# Designing a small binder for a sulfur carrier protein

A phenylalanine sits just short of the end of the molybdopterin synthase sulfur carrier subunit from Actinomycetes, in a tail that finishes with two glycines. That tail and the surface beside it form the site for a helical minibinder of 94 residues. Everything said here about binding, from structures to outcomes, comes from computed predictions rather than measurements.

Target sequence: MSVTLRYFAAAAEAAGRPEERLDLPADTTLASLREQLAGRDLEMARIVPICSFLVNSVSTPADSLTPLTDGDAVDVLPPFAGG

Starting binder: GELEREAARLLGEYDESDARRLVRRLPRVARKAARVLREAGPGASNLELLERFARVIDDREIDEAARLFPGVPPSESGWSPADIFELLRRLKRQ

Predicted structure:
């Protein structure tokens, strides 16, 4: 299946791009996608564990085991203000 | 007032100076932000506040706010006002 990732703020800096499209196995979940992203390099390993996620603009638990579907949009949101 | 400035700082990642400018120039937007902060209460996360704000702010108001802060650099969290405005637009689509 194909999903689009959009990275905001420090997550875009860590990923090296503001967005990308990924082809993923049909049983990929948000939890397994997070593990893949965190495994890319040290910058992603640092930022991904502290991010919140939207799936199709809906706030979704980072440990969700519900499979993603073809055409899903995933937004990667690092923490906001120092509060 | 103070609540409007606090809301602007939280929702927009603004320092005090930018928050004061928002309150002065776009008082209706600042009042909407203050209402959101007051209604959500002390335990709400910043994402929850932005989700609530997205339901009451319209696209024209987002555009006006974006024009008020052209080129403002990211805060320490890495979020710029432009990033916040883009997130608000995406949250409105749900």

Each variant is made from the current lead, the best design up to that point. Substituted residues always belong to the binder, and the partners they touch belong to the target.

## The binder's loop and the target's tail

What happens with isoleucine in place of Leu11 and methionine in place of Gly78? Leu11 has no steady target contact, and Gly78, in a binder loop, only grazes the target's Ala9 and Ala10. The predicted effect is neutral, so the starting design stays.

Met78 packs against the target's Ala10, Ile47, Ile50, Pro78 and Pro79 and forms a backbone hydrogen bond with Ala10. Ile11 finds no partner, and the binder's Glu13 and Arg90 lose some contacts, which may offset the gains.

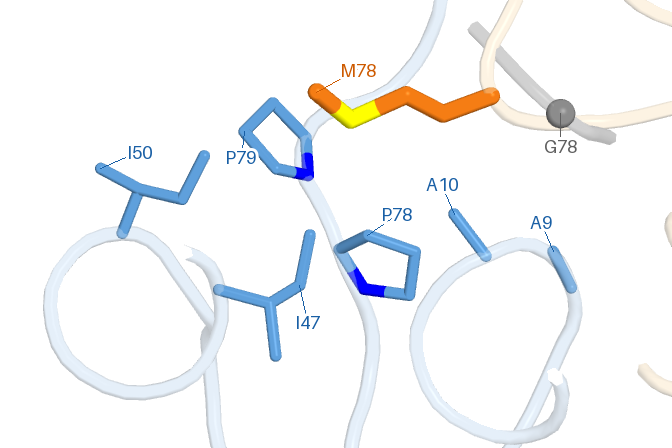
Methionine in place of Gly78 near Ala10, Ile47 and Ile50, with the old residue gray, the new one orange and target residues blue. In every panel, a dashed line is a polar contact in that particular model; the description keeps to bonds found in a majority of the models.

How about asparagine in place of Glu13, glutamate in place of Leu47 and lysine in place of Gln94? Glu13 hydrogen-bonds to the backbone of the target's Ala81, Leu47 lies against Leu77 and Phe80, and Gln94 touches Ser57. Here the predicted effect is negative, and no reliable binding arrangement emerges. A charge beside two hydrophobic target residues is a plausible cause, though not an isolated one.

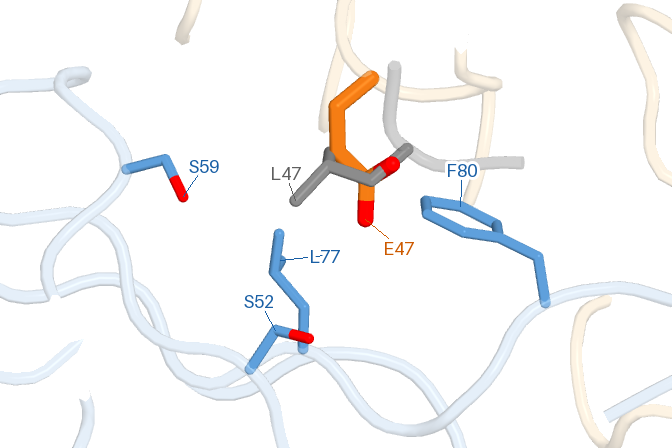
Glutamate in place of Leu47, near the target's Leu77 and Phe80.

## The helices along the target's strands

What comes of methionine in place of Gly78, arginine in place of Glu86 and glutamine in place of Arg90? Gly78 hardly reaches the target, and Glu86 rests on its Phe8. Arg90 touches Phe8, bonds to Ser57 and forms a salt bridge with Asp75, but also lies against the like-charged Arg6. The predicted effect is positive, and all three substitutions enter the current lead.

Met78 again bonds to Ala10 and covers the hydrophobic patch around the target's Ile47 and Ile50. Arg86 keeps Phe8 and adds hydrogen bonds to the backbone of Tyr7 and Pro18, a job suited to its long reach. Gln90 packs on Arg6 and Phe8 without the salt bridge or the repulsion. That trade may help, but the credit belongs to the set.

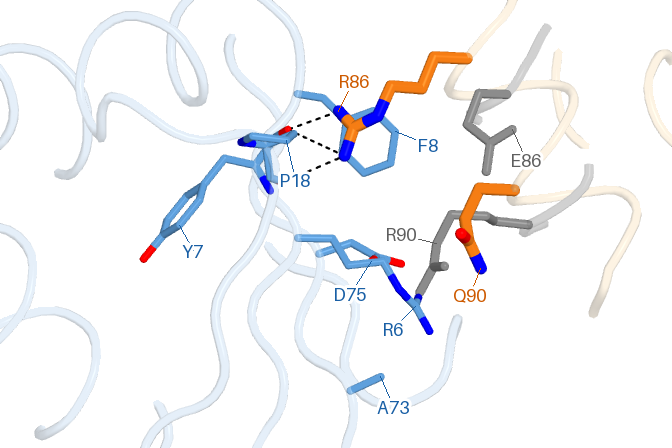
Glutamine in place of Arg90 and arginine in place of Glu86, with the target's Arg6, Tyr7, Phe8, Pro18 and Asp75.

And proline in place of Asn46, with arginine in place of Glu51? In the binder's fourth helix, Asn46 touches the target's Phe80 and bonds to the backbone of Ala81, while Glu51 just brushes Ser57. This pair has a positive predicted effect and is carried forward.

Pro46 gives up the hydrogen bond but packs on Phe80 and Gly83, and Arg51 bonds to the backbone of Ser57. Proline's ring may suit the aromatic neighbor, and arginine can donate to a backbone carbonyl, which glutamate cannot.

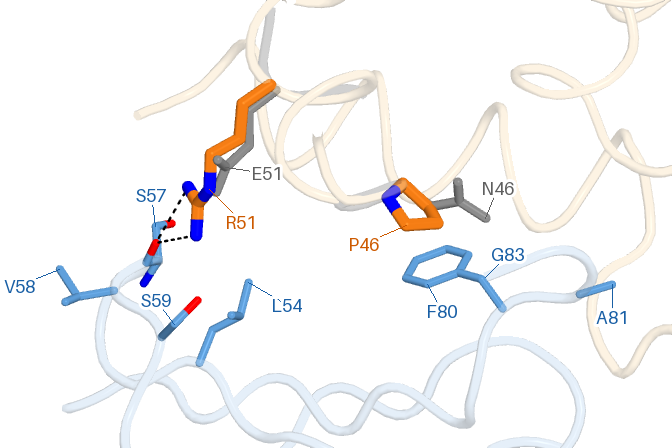
Proline in place of Asn46 and arginine in place of Glu51, with the target's Ser57, Phe80 and Gly83.

## Around the target's two phenylalanines

What follows from threonine in place of Leu47, valine in place of Ser77 and methionine in place of Trp79? Leu47 touches the target's Leu77, and Ser77 skims Ala81. Trp79 packs against Phe8, Ala9, Leu77, Pro78 and Phe80 and hydrogen-bonds to the backbone of Pro78 and Pro79.

The predicted effect is strongly negative, with no dependable model of the complex. Methionine lacks tryptophan's broad ring and its hydrogen-bond donor, which makes it the likeliest cause.

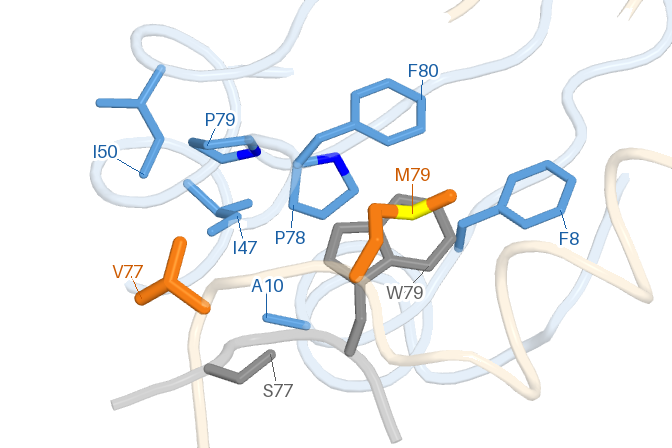
Methionine in place of Trp79 and valine in place of Ser77, near the target's Phe8, Pro78 and Phe80.

What about tryptophan in place of Leu50, tyrosine in place of Arg51 and leucine in place of Trp79? The originals supply, respectively, packing on the target's Phe80, a bond to Ser57 and the bridge between Phe8 and Phe80. The variant finds no convincing placement, and its predicted effect is sharply negative. Leucine is probably too small to span the gap, and the larger residue at 50 may crowd Phe80.

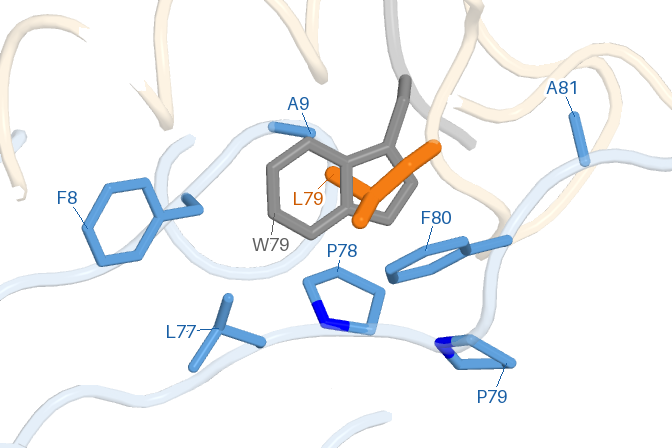
Leucine in place of Trp79, with the target's Phe8, Leu77 and Phe80.

How does the binder fare with tryptophan in place of Glu13, valine in place of Ser77 and tryptophan in place of Arg86? Glu13 and Ser77 border the target's Ala81, and Arg86 touches Phe8 while bonding to Tyr7 and Pro18. A large negative effect is predicted, and the binding geometry is left uncertain. A rigid ring at 86 probably cannot reproduce arginine's two backbone links.

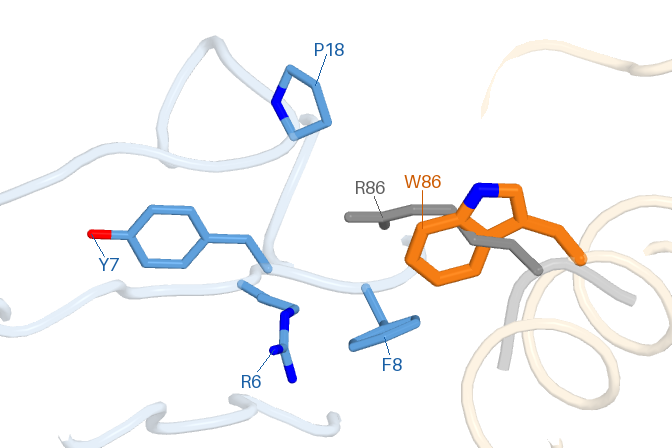
Tryptophan in place of Arg86, laid onto the current lead's pose by the target's Tyr7, Phe8 and Pro18.

What if the binder has valine in place of Trp79 and leucine in place of Arg86? Both originals touch the target's Phe8 and hydrogen-bond to its backbone elsewhere. The predicted effect is again heavily negative, without a trustworthy complex. Neither new side chain can form hydrogen bonds, so hydrophobicity alone appears insufficient for this pair.

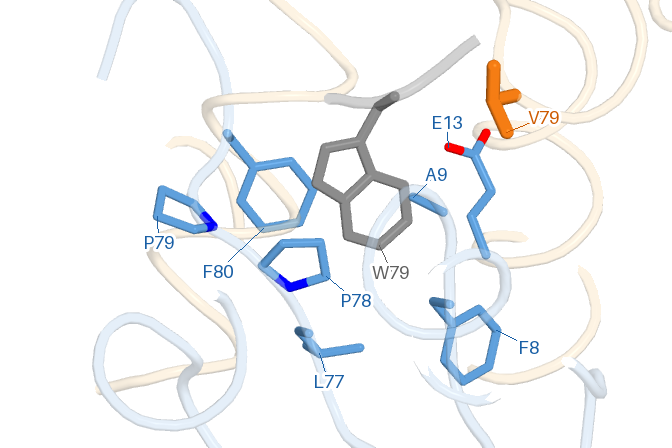
Valine in place of Trp79, laid onto the current lead's pose among the target's Phe8, Pro78 and Phe80.

Next, what of glutamine in place of Leu50, arginine in place of Gln90 and alanine in place of Gln94? Leu50 meets the target's Phe80, Gln90 meets Arg6 and Phe8, and Gln94 meets Ser57. The predicted effect is negative by a wide margin, and no clear docking results. Possible costs include a polar group against Phe80 and the return of a positive charge beside Arg6.

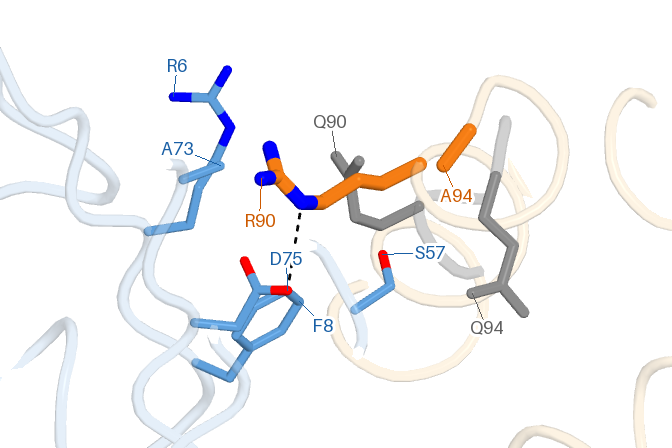
Arginine in place of Gln90 and alanine in place of Gln94, with the target's Arg6, Phe8 and Ser57.

What do aspartate in place of Pro46, isoleucine in place of Leu47 and glycine in place of Met78 do? Pro46 touches the target's Phe80 and Gly83, Leu47 touches Leu77, and Met78 covers the patch around Ala10, Ile47 and Ile50. Their predicted effect is strongly negative.

Asp46 retains only Phe80, the binder's new Ile47 touches Leu77 and Phe80, and Gly78 barely reaches Ala9 and Ala10. The binder's Gln90 also loses Phe8. The vacated patch and a charge against Phe80 could both contribute.

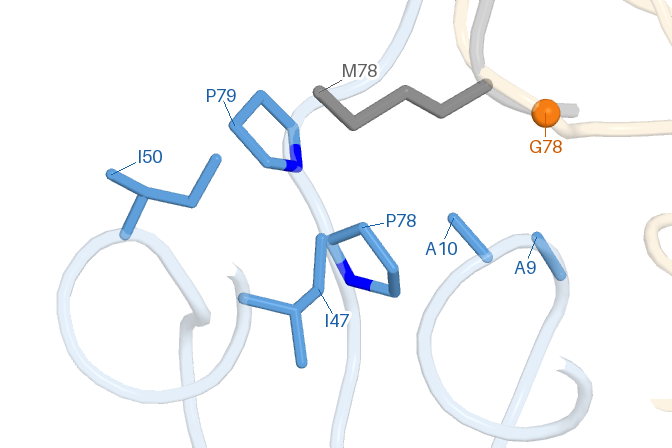
Glycine in place of Met78, with the target's Ala10, Ile47, Ile50 and Pro78.

## Outlying positions and the central loop

What changes with leucine in place of Gly12, glutamate in place of Ala66 and glycine in place of Ser75? The first two sit in helices and the third in a loop, all without steady target contact. The predicted effect is positive, and the current lead takes all three.

None gains a partner, and the binder's Glu13 loses its packing on the target's Ala81, so contacts do not explain the result. The binder's own fold may benefit, since leucine favors helices more than glycine does.

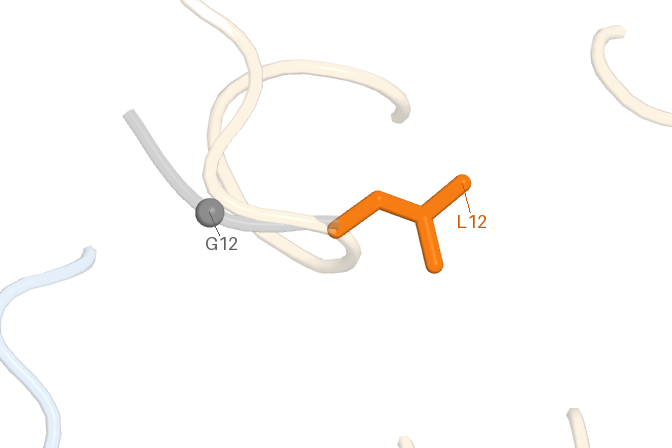
Leucine in place of Gly12, with no target residue close enough to draw.

What about leucine in place of Ala65, glutamate in place of Val72 and tyrosine in place of Trp79? Ala65 and Val72 have no steady partners, while Trp79 spans the target's Phe8 and Phe80. This time a large negative effect is predicted.

Tyr79 keeps Ala9, Pro78 and Phe80, including the bond to Pro78, but loses Phe8, Leu77 and the bond to Pro79. The binder's Met78 loses its bond to Ala10, although Glu13 gains contacts with the target's tail. The smaller ring seems to fill only part of the site.

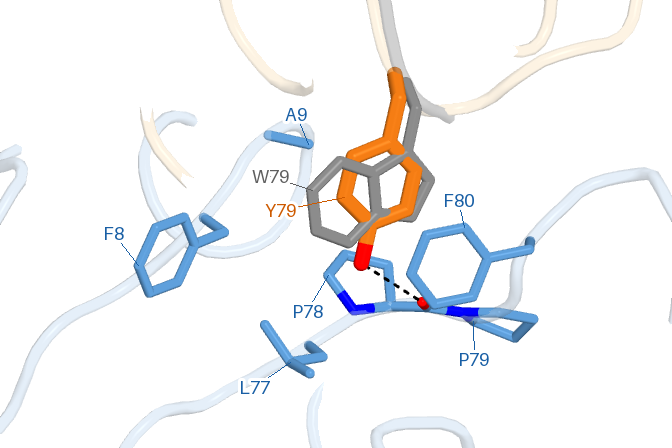
Tyrosine in place of Trp79, with the target's Phe8, Leu77, Pro78 and Phe80.

How does aspartate in place of Gly43 combine with glutamate in place of Val72 and tyrosine in place of Trp79? Of these three loop residues, only Trp79 steadily touches the target. The predicted effect is negative, though less severe than in the previous variant. Tyr79 shows the same reduced contacts, and Met78 again loses its bond to the target's Ala10. Neither acidic residue finds a partner, so the difference in severity may arise within the binder.

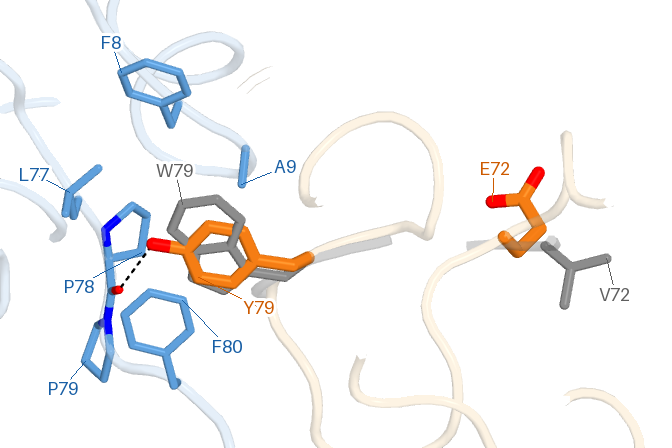
Tyrosine in place of Trp79 and glutamate in place of Val72, with the target's Phe8, Pro78 and Phe80.

## The loop and the last helix

What happens with tyrosine in place of Trp79 and arginine in place of Gln90? Both originals touch the target's Phe8, and Gln90 also lies against Arg6. The predicted effect is strongly negative, and the model cannot settle on a complex. Repulsion from Arg6 may compound the incomplete fit of tyrosine.

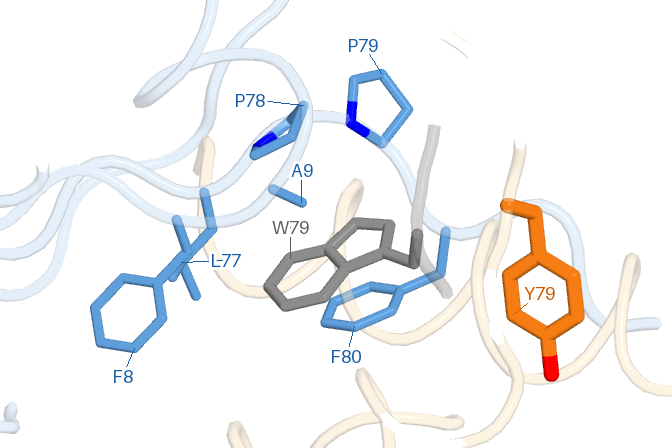
Tyrosine in place of Trp79, laid onto the current lead's pose near the target's Phe8 and Phe80.

And valine in place of Met78, methionine in place of Trp79 and aspartate in place of Gln90? The loop pair covers the target from Ile47 and Ile50 across to Phe80, and Gln90 touches Arg6 and Phe8. No credible arrangement appears, and the predicted effect is deeply negative. Aspartate could in principle pair with Arg6, but shrinking both loop residues probably removes too much packing.

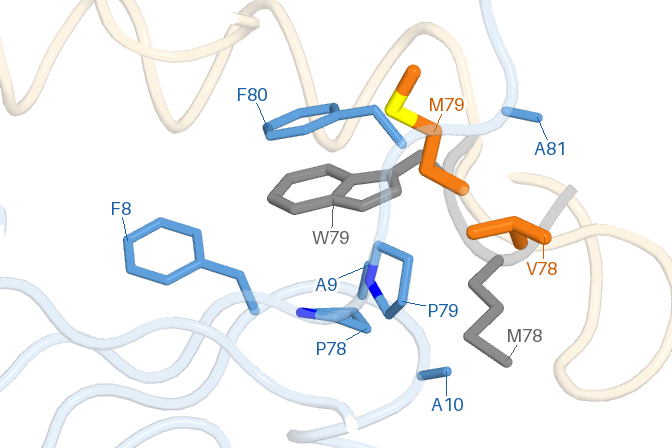
Methionine in place of Trp79 and valine in place of Met78, laid onto the current lead's pose by the target's Phe8, Ala10 and Phe80.

What results from asparagine in place of both Arg86 and Gln90? Arg86 bonds to the target's Tyr7 and Pro18, Gln90 touches Arg6, and both rest on Phe8. The pair's predicted effect is large and negative.

Asn90 keeps Phe8 and gains hydrogen bonds to Arg6 and Asp75, but Asn86 loses both backbone bonds and scarcely touches Phe8. The lost reach at 86 plausibly outweighs the new bonds.

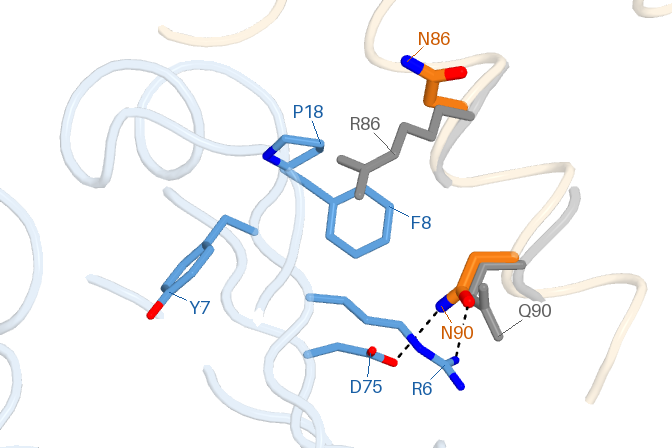
Asparagine in place of Gln90 and Arg86, with the target's Arg6, Tyr7, Phe8, Pro18 and Asp75.

## The hydrophobic center

How does the binder do with glycine in place of Met78 and tyrosine in place of Trp79? Met78 lies on the target's Ala10, Ile47, Ile50 and Pro78, and Trp79 links its two phenylalanines. The effect is predicted to be negative.

Gly78 merely grazes Ala9, and Tyr79 again misses Phe8 and Leu77. Other binder residues gain a few contacts and lose others. Reduced hydrophobic coverage is the likely explanation.

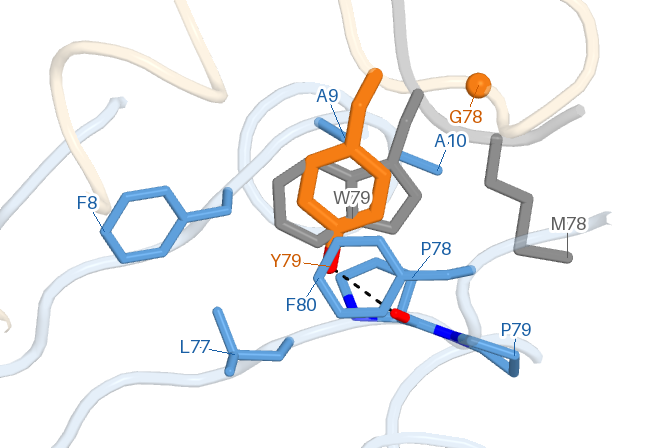
Tyrosine in place of Trp79 and glycine in place of Met78, with the target's Phe8, Ala9, Ala10 and Phe80.

What of tryptophan in place of Leu50, histidine in place of Ser77 and leucine in place of Ile84? Leu50 and Ile84 pack on the target's Phe80, and Ser77 lies at the edge of the interface. The predicted effect is strongly negative. Leu84 keeps Phe80 and His77 has no steady partner, while Trp50, for all its size, hardly touches the ring. Its bulk may fit poorly here.

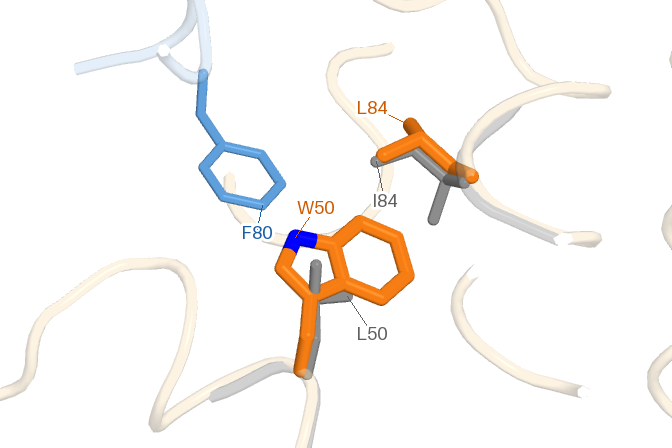
Leucine in place of Ile84 and tryptophan in place of Leu50, beside the target's Phe80.

## What this target wants

The best design overall carries Leu12, Pro46, Arg51, Glu66, Gly75, Met78, Arg86 and Gln90. It has a confidently modelled interface, and the predicted effect relative to the start is strongly positive.

Final binder: GELEREAARLLLEYDESDARRLVRRLPRVARKAARVLREAGPGASPLELLRRFARVIDDREIDEAERLFPGVPPGESMWSPADIFRLLRQLKRQ

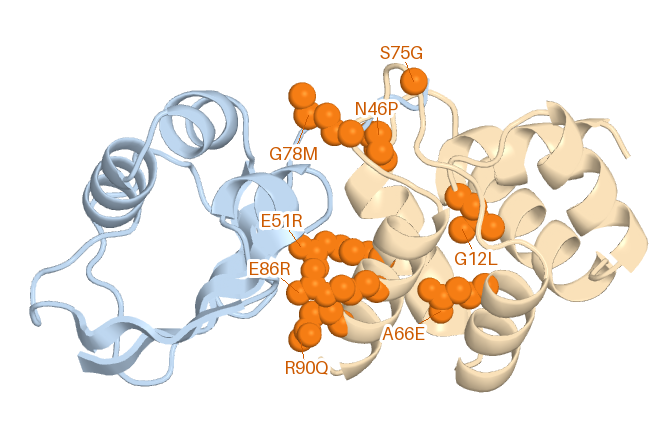
The final complex, with the target pale blue, the binder pale orange and side chains that differ from the start as orange spheres.

The predictions favor tryptophan at binder position 79, bridging the target's Phe8 and Phe80 and bonding to the tail's backbone. Every variant that replaces it fares worse, although each carries other substitutions too. Next door, they favor methionine at 78 reaching the target's Ile47 and Ile50, though its first appearance brings no net gain. Moderately sized nonpolar residues complete the center: the binder's Pro46, Leu50, Ile84 and Leu87 surround the target's Phe80, and Leu47 meets Leu77.

At the edges, the predictions favor long hydrogen-bond donors, with the binder's Arg86 reaching the target's Tyr7 and Pro18, and Arg51 reaching Ser57 and Ser59. Neutral glutamine suits position 90, beside the target's Arg6. They disfavor variants that put charged or polar groups into the hydrophobic center, extra bulk at 50, a shorter side chain at 86 or a positive charge back at 90.